# Side-chain substitutions in an antibody Fv against an acyl carrier protein

## The starting design

The starting design is an antibody Fv modelled against an acyl carrier protein from a candidate division NC10 bacterium. All structures and binding outcomes here are computed, with no affinity measurements behind them.

Target: MQAMKEQYSPMADGGTSYETILKDIFARLEPHAKSGRELSESTDLNRDLNLDSLAVMELMFELEDRFNISVPMNLLPEVSTIGDLAKLVQRIEARRR

Starting Fv: VH: EVQLVESGGGLVQPGGSLRLSCAASGFTFRLYRMHWVRQAPGKGLEWVGLIRTYSGKTIYDPKFQDRATISADNSKNTAYLQMNSLRAEDTAVYYCARESETGLDYWGQGTLVTVSS VL: DIQMTQSPSSLSASVGDRVTITCRASRDIDGLLNWYQQKPGKAPKVLIYYASNLEEGVPSRFSGSGSGTDYTLTISSLQPEDFATYYCLQDDNGLFTFGQGTKVEIK

Predicted structure:
């Protein structure tokens, strides 16, 4: 069972691992990390990285393109940390099929 | 103040084309998804499609995918709907709407398209 | 595509009545459903988002509930200004589908 189809097609079994998604997000956010600080899944997007809501939306749209997903905007309020974002991306990609 | 203003409606003959505009103001346009929704007289709401203004990528209801094109010009804060091969059943008020975490939170007033045979 | 079945298609009720409107999806939509109110000649406005959250400025007599495939909009005490048509809208991986609408008439 599997197909990469346009838009709302099912995805292949297995999807993208949480760790792979997390690593992609770390790479994107590295320029926002304060000098000498290591990013982690508990890093807060606003408090620790000073990303305002517009910057978080930009990040979300970049991830939509990267993982070929459409993130329901209703779910954005659930995202505070890098880990929250990675879980959301994984959840949506798994539903896409 | 968020505002959306549709334009480009009017009378069109069957088989013709229509180009609608949605001029947006009061928000950072490239950071919101823009939707087109239509409503035939006396009927329910019908979703046409959306554009992710950040990337330019679109999603359409399959019913329209072969004859509708949604685009955006981020320098003008404007989304567009092009529809070809119009038929009488395409007569409707066409709305644009902005999508946020609370759904389609701002709508334009709509623009009427009449396809007369 | 997800099929959305909204019921009833219309109803009449008295001021003060409890009104219940239902949307059923053809498969699990994980609560990704919003409710809209449309008055004649006007654009729709959002009432409830993500199944159960009340939009800012919407009276507390409106509430949403449900999970999986079955979702409900409730007006606990119908008011004259609630005469309108109500729609659900769901998001399935970026493909959006409206319910057919429910016209609410006040007796």
């Amino acid at each position: 069972m599997q197909a990469m189809k346009e838009q709302y097609s099912p995805m292949a079994d297995g999807g993208t691992s949480y760790e792979t998604i997390l690593k992609d997000i770390f790479a994107r956010l590295e320029p926002h990390a304060k000098s000498g600080r290591e990013l982690s899944e508990s890093t807060d997007l606003n408090r620790d990285l000073n990303l305002d809501s517009l910057a978080v939306m930009e990040l979300m749209f970049e991830l939509e393109d990267r993982f070929n997903i459409s993130v329901p905007m209703n779910l954005l309020p659930e995202v505070s940390t890098i880990g929250d974002l990675a879980k959301l991306v994984q959840r949506i990609e798994a539903r896409r099929r | 103040e968020v505002q959306l203003v549709e334009s480009g409606g009017g009378l069109v003959q069957p088989g013709g084309s229509l180009r609608l505009s949605c001029a947006a103001s009061g928000f950072t346009f490239r950071l919101y998804r823009m939707h087109w929704v239509r409503q035939a007289p006396g009927k329910g709401l019908e979703w046409v499609g959306l554009i992710r203004t950040y990337s330019g990528k679109t999603i359409y209801d399959p019913k329209f995918q072969d004859r509708a094109t949604i685009s955006a010009d981020n320098s003008k804060n404007t989304a567009y709907l092009q529809m070809n091969s119009l038929r009488a059943e395409d007569t409707a008020v066409y709305y644009c709407a902005r999508e946020s975490e609370t759904g389609l939170d701002y709508w334009g007033q709509g623009t009427l398209v009449t396809v007369s045979s | 595509d997800i099929q959305m079945t909204q019921s009833p298609s219309s109803l009449s009720a008295s001021v003060g009545d409890r009104v219940t409107i239902t949307c059923r999806a053809s498969r699990d939509i994980d609560g990704l459903l919003n409710w809209y109110q449309q008055k004649p000649g006007k654009a729709p406005k959002v009432l409830i988002y993500y199944a159960s959250n009340l939009e800012e400025g919407v009276p507390s007599r409106f509430s949403g509930s449900g999970s999986g495939t079955d979702y409900t909009l409730t007006i606990s005490s119908l008011q004259p200004e609630d005469f309108a048509t109500y729609y659900c809208l769901q998001d399935d991986n970026g493909l959006f589908t409206f319910g057919q609408g429910t016209k609410v008439e006040i007796k």

Numbering is sequential along each chain. Antibody residues are marked heavy or light, and unmarked residues belong to the target.

The heavy chain covers a helical, partly acidic face. Heavy R30, heavy R33 and heavy K57 form salt bridges with E58, E64 and D65 respectively, while heavy L31 and heavy Y54 lie against F61. The light chain meets the neighbouring surface, with light L32 on P72 and L75 and light Y50 hydrogen-bonded to E78. Each variant is compared with its parent, the best design up to that point.

## Heavy R33F + heavy R52V

With heavy R33F + heavy R52V, the Fv is predicted to bind far more weakly, and no reliable pose emerges. In the parent, heavy R33 pairs with E64 and hydrogen-bonds to S70 and the V71 backbone, while heavy R52 bonds to the I69 backbone. Neither replacement side chain can supply these polar interactions. The parent is kept.

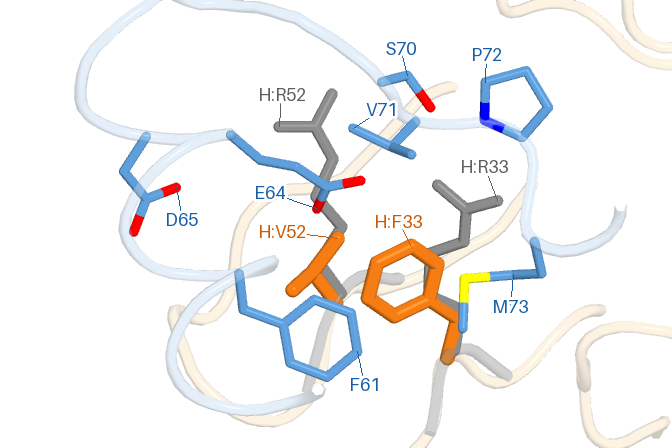
Heavy R33F + heavy R52V laid onto the parent's pose near F61, E64 and S70, with old side chains gray, new ones orange and target residues blue. In every panel, a dashed line is a polar contact in that particular model; the discussion ignores those that don't recur across predictions.

## Heavy Y54L

Heavy Y54L raises predicted affinity and becomes the parent. The CDR-H2 tyrosine contacts F61 and hydrogen-bonds to E62, whereas leucine nestles among target L54, M57, E58 and F61. A better fit to this largely nonpolar patch appears to outweigh losing both that hydrogen bond and the heavy R30 salt bridge.

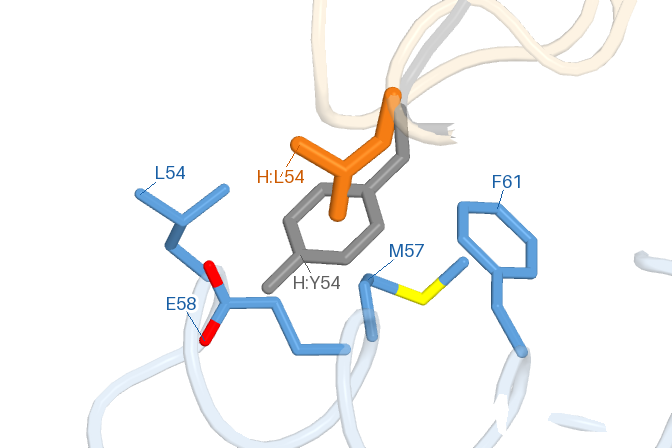
Heavy Y54L beside target L54, M57, E58 and F61, with the old binder laid onto the new pose.

## Heavy S100G

The predicted effect of heavy S100G is strongly negative, so the serine stays. It only grazes M73 and N74, and glycine still grazes M73. Contacts hardly explain so large a loss, although glycine may make CDR-H3 too flexible.

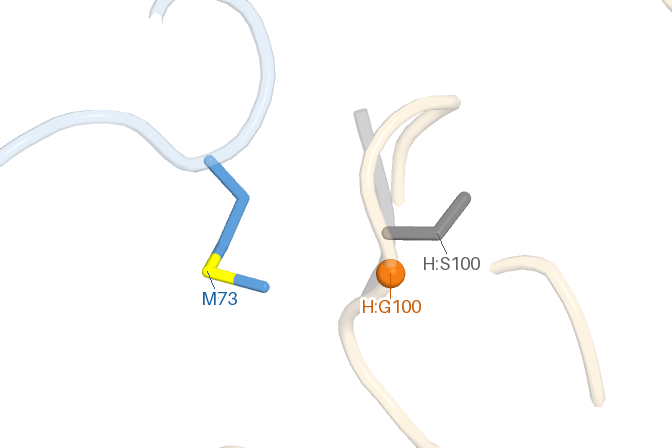
Heavy S100G near M73.

## Heavy K57R + light L32Y

Heavy K57R + light L32Y is much less likely to bind, by the model, and is set aside. Arginine keeps the D65 salt bridge and adds hydrogen bonds to N68 and nearby backbone. Tyrosine keeps L75 but trades P72 for R91, and the pose shifts. Additional hydrogen bonds are thus no guarantee of improvement.

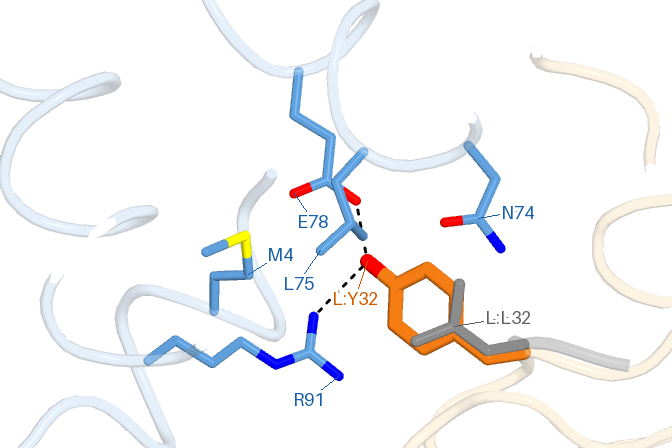
Light L32Y near L75 and R91, with the old binder laid onto the new pose.

## Light L32D + light G94I

Predicted affinity falls sharply with light L32D + light G94I, leaving no dependable pose and the parent unchanged. Aspartate puts a charge where CDR-L1 leucine covers nonpolar P72 and L75, and isoleucine adds bulk where glycine skims S70. Either could be disruptive.

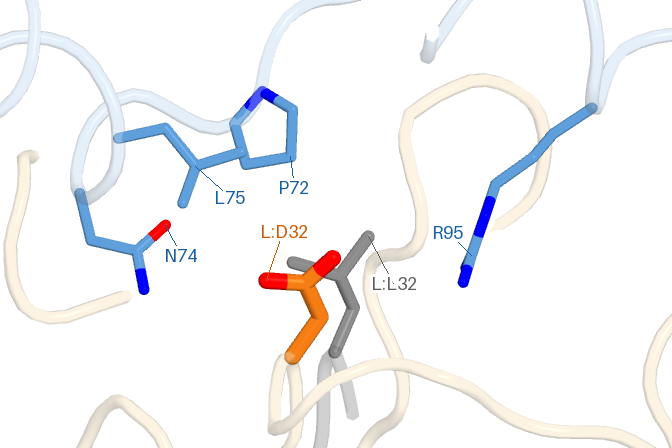
Light L32D near P72 and L75.

## Heavy E101Q + light L32F

Heavy E101Q + light L32F is predicted to bind much more weakly and is discarded. The Fv docks differently: glutamine leaves the glutamate's site at N74 and P77 for F61, E64 and the V71–M73 stretch, while phenylalanine keeps P72 but exchanges L75 for I92. The rearrangement obscures each substitution's contribution.

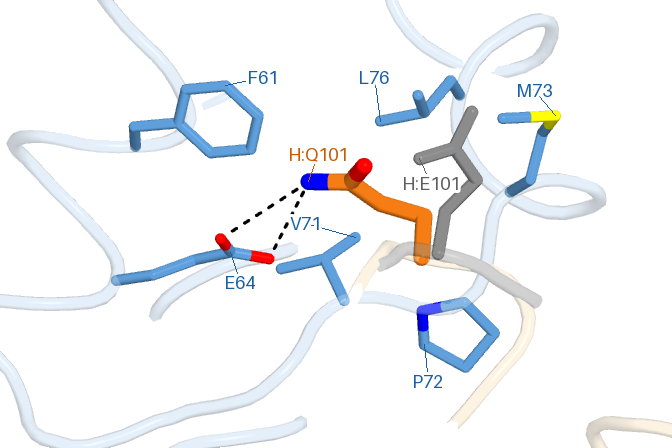
Heavy E101Q near F61, E64 and M73, with the old binder laid onto the new pose.

## Light L32R + light Y49F

For light L32R + light Y49F, the predicted effect is strongly negative, and the parent stands. The model finds no convincing pose. Framework residue light Y49 only brushes N74, so the likelier cause is again a charge introduced against P72 and L75.

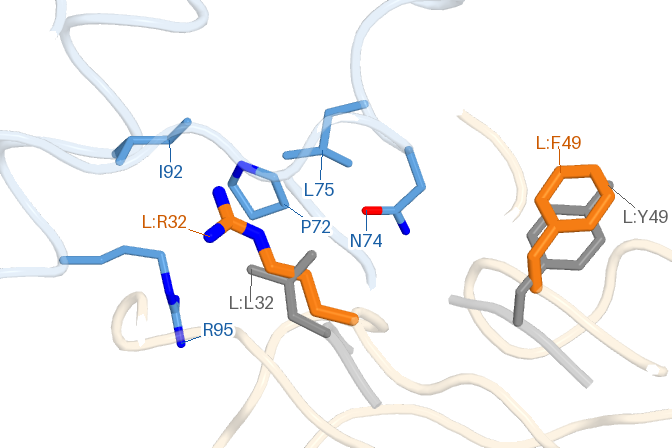
Light L32R + light Y49F near P72, N74 and L75.

## Heavy S55T + light N93Y

Heavy S55T + light N93Y is predicted to bind more tightly, and both substitutions are carried forward. Heavy position 55 moves its contact from F61 to D65. In CDR-L3, asparagine's contacts with I69, S70 and R96 give way to a ring lying against P72, I92 and R95. Heavy R33 also regains its bonds to E64 and the V71 backbone. Either the ring's nonpolar contact or this reseating could account for the gain.

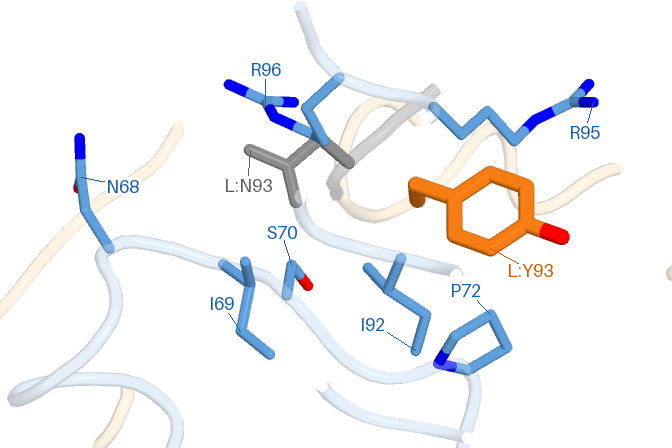
Light N93Y among S70, P72, I92 and R95.

## Light D30L + light L32V

Predicted affinity falls with light D30L + light L32V, which is not retained. Leucine touches R95 but cannot reproduce the aspartate's salt bridge to it. Valine still reaches P72 and L75 and adds N74, yet light Y93 loses P72 and heavy R33 loses M73 and its V71 bond, suggesting poorer seating overall.

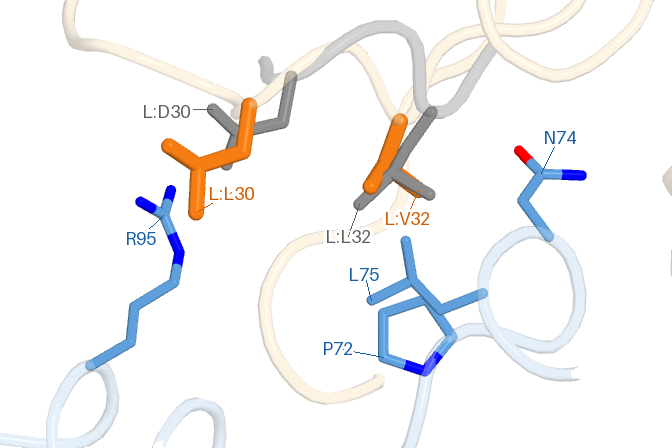
Light D30L + light L32V near P72, L75 and R95.

## Heavy E101D + light L32G

By the model, heavy E101D + light L32G is far less likely to bind, and it is dropped. No pose is well supported. Glycine removes the side chain covering P72 and L75, while aspartate keeps a charge beside P77 with a shorter reach. Both plausibly reduce nonpolar contact.

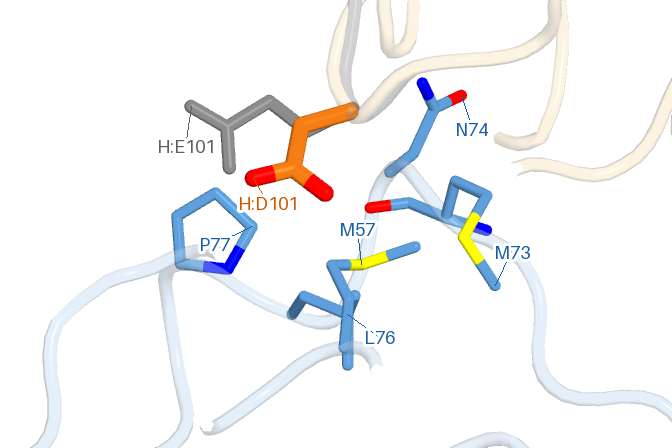
Heavy E101D near M73, N74 and P77, laid onto the parent's pose.

## Heavy R52V + heavy E101V

The predicted effect of heavy R52V + heavy E101V is positive, making this variant the parent. Heavy V101 keeps the backbone hydrogen bond to N74 and extends its contact from P77 to M73 and L76, a patch seemingly better suited to valine than glutamate. Heavy V52 leaves E64 and I69 for F61, and heavy K57 takes over the I69 backbone bond, giving up its D65 salt bridge.

The credit cannot be divided. However, since heavy R52V is tolerated here, heavy R33F becomes the likelier source of the first variant's loss.

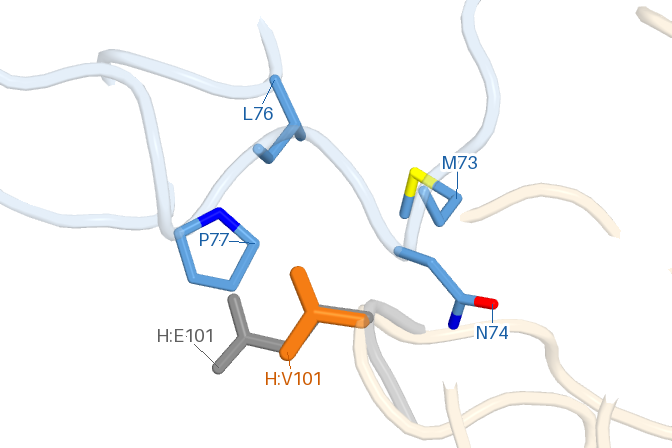
Heavy E101V against M73, N74, L76 and P77.

## Heavy L54G + light G94E

Heavy L54G + light G94E is predicted to bind more weakly, so the parent remains. Glycine forfeits the leucine's contacts with E58 and F61, while glutamate, like the residue it replaces, scarcely meets S70. The lost packing is the more evident explanation.

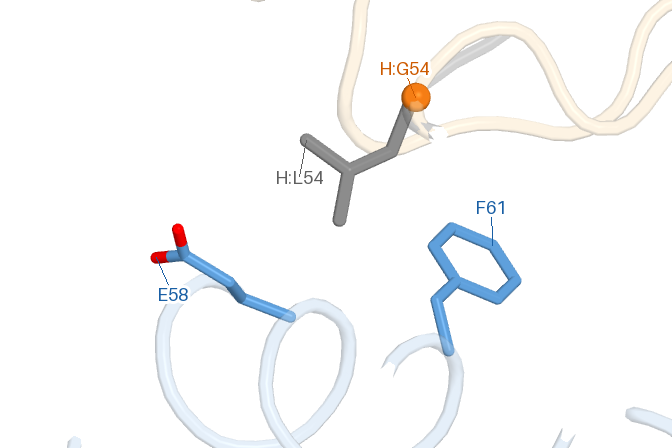
Heavy L54G near E58 and F61.

## Heavy T55S + light L32Y

With heavy T55S + light L32Y, predicted affinity drops steeply, and neither is adopted. Serine largely loses the threonine's contact with D65. Tyrosine retains P72 and L75, but the bonds from heavy R33 to V71 and light Y50 to E78 disappear. The ring may be too bulky here, consistent with the earlier aromatic variants.

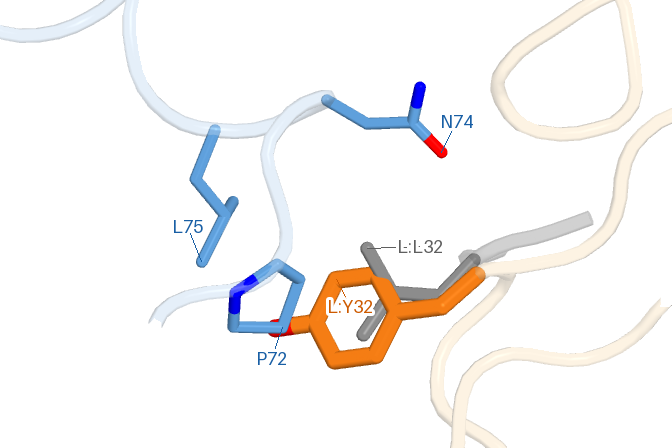
Light L32Y beside P72, N74 and L75.

## Heavy L54I

Heavy L54I leaves predicted affinity essentially unchanged, and leucine stays. Both isomers contact E58 and F61, suggesting that aliphatic bulk matters more here than the position of the branch.

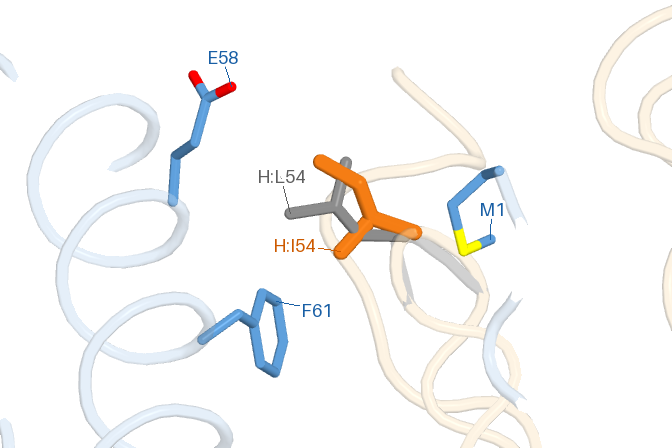
Heavy L54I near E58 and F61, with the old binder laid onto the new pose.

## Light L32V + light Y50L

Light L32V + light Y50L is less likely to bind, by the model, and is not kept. Valine preserves contact with P72 and L75, and leucine with N74 and L75, but the CDR-L2 tyrosine's hydrogen bonds to E78 and N74 are lost. That may explain the decline, although the shorter valine could also contribute.

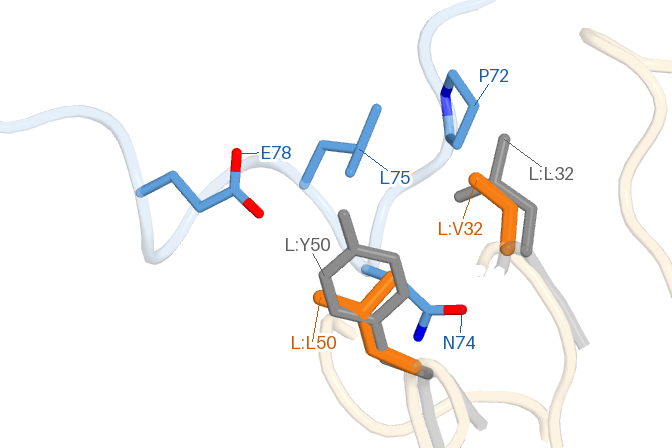
Light L32V + light Y50L near P72, N74, L75 and E78.

## Heavy Y32F + heavy V52T

The predicted effect of heavy Y32F + heavy V52T is about neutral, leaving the parent in place. Phenylalanine keeps the tyrosine's contacts with target L54 and M57, and threonine keeps the valine's with F61, although heavy R33 loses its S70 bond. Shape appears to matter more than a hydroxyl at these positions.

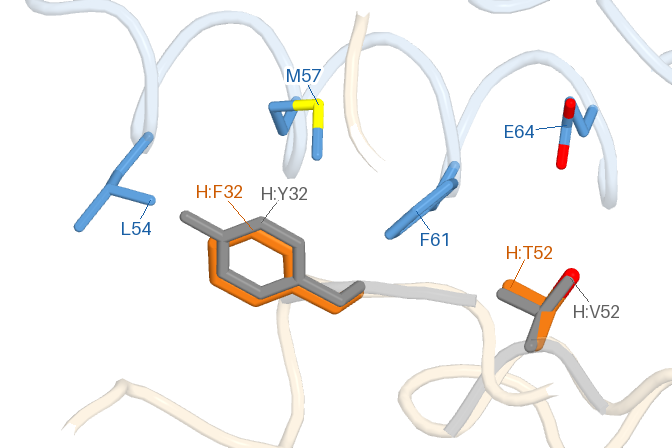
Heavy Y32F + heavy V52T near target L54, M57 and F61.

## Heavy T102V

Heavy T102V is predicted to bind about as tightly as the parent, which is retained. The two similarly shaped side chains only skim N74, so neither has much opportunity to contribute.

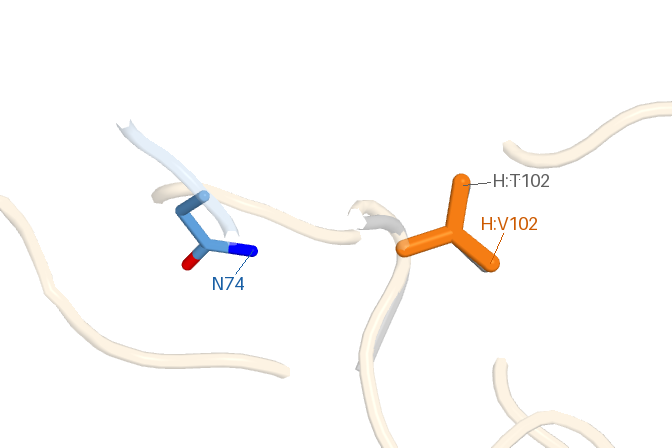
Heavy T102V near N74.

## What the predictions favor

The best design carries heavy R52V + heavy Y54L + heavy S55T + heavy E101V + light N93Y. Its interface is confidently modelled, and it is predicted to bind far more tightly than the starting Fv.

Final Fv: VH: EVQLVESGGGLVQPGGSLRLSCAASGFTFRLYRMHWVRQAPGKGLEWVGLIVTLTGKTIYDPKFQDRATISADNSKNTAYLQMNSLRAEDTAVYYCARESVTGLDYWGQGTLVTVSS VL: DIQMTQSPSSLSASVGDRVTITCRASRDIDGLLNWYQQKPGKAPKVLIYYASNLEEGVPSRFSGSGSGTDYTLTISSLQPEDFATYYCLQDDYGLFTFGQGTKVEIK

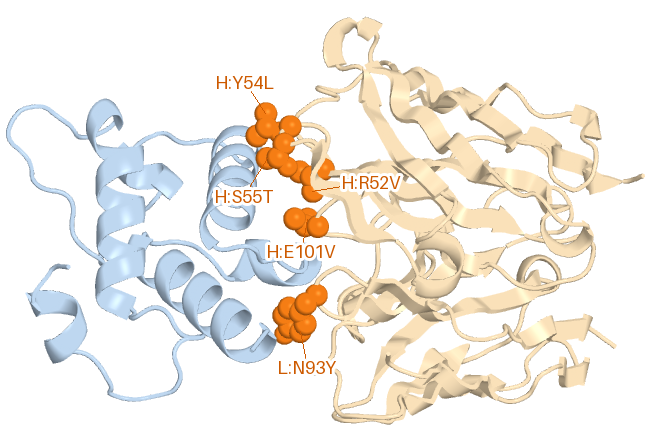
The final complex, with the target pale blue, the Fv pale orange and side chains that differ from the start as orange spheres.

The predictions favor aliphatic side chains on the target's nonpolar patches: leucine or isoleucine at heavy 54 against F61, valine at heavy 101 against M73, L76 and P77, and leucine at light 32 against P72 and L75. Valine or threonine suits heavy 52, either tyrosine or phenylalanine suits heavy 32, and the preferred design pairs light Y93 on P72, I92 and R95 with heavy T55 beside D65.

Polar groups appear worth keeping where they have definite partners, notably heavy R33 with E64, S70 and V71, light Y50 with E78, and possibly light D30 near R95. Most of these preferences are inferred from paired substitutions.

The predictions argue against glycine at heavy 100, and probably at heavy 54, and against exchanging heavy R33 for phenylalanine. Light L32 is never changed alone, but every variant replacing it loses predicted affinity, most severely with charged residues, aromatic rings or glycine.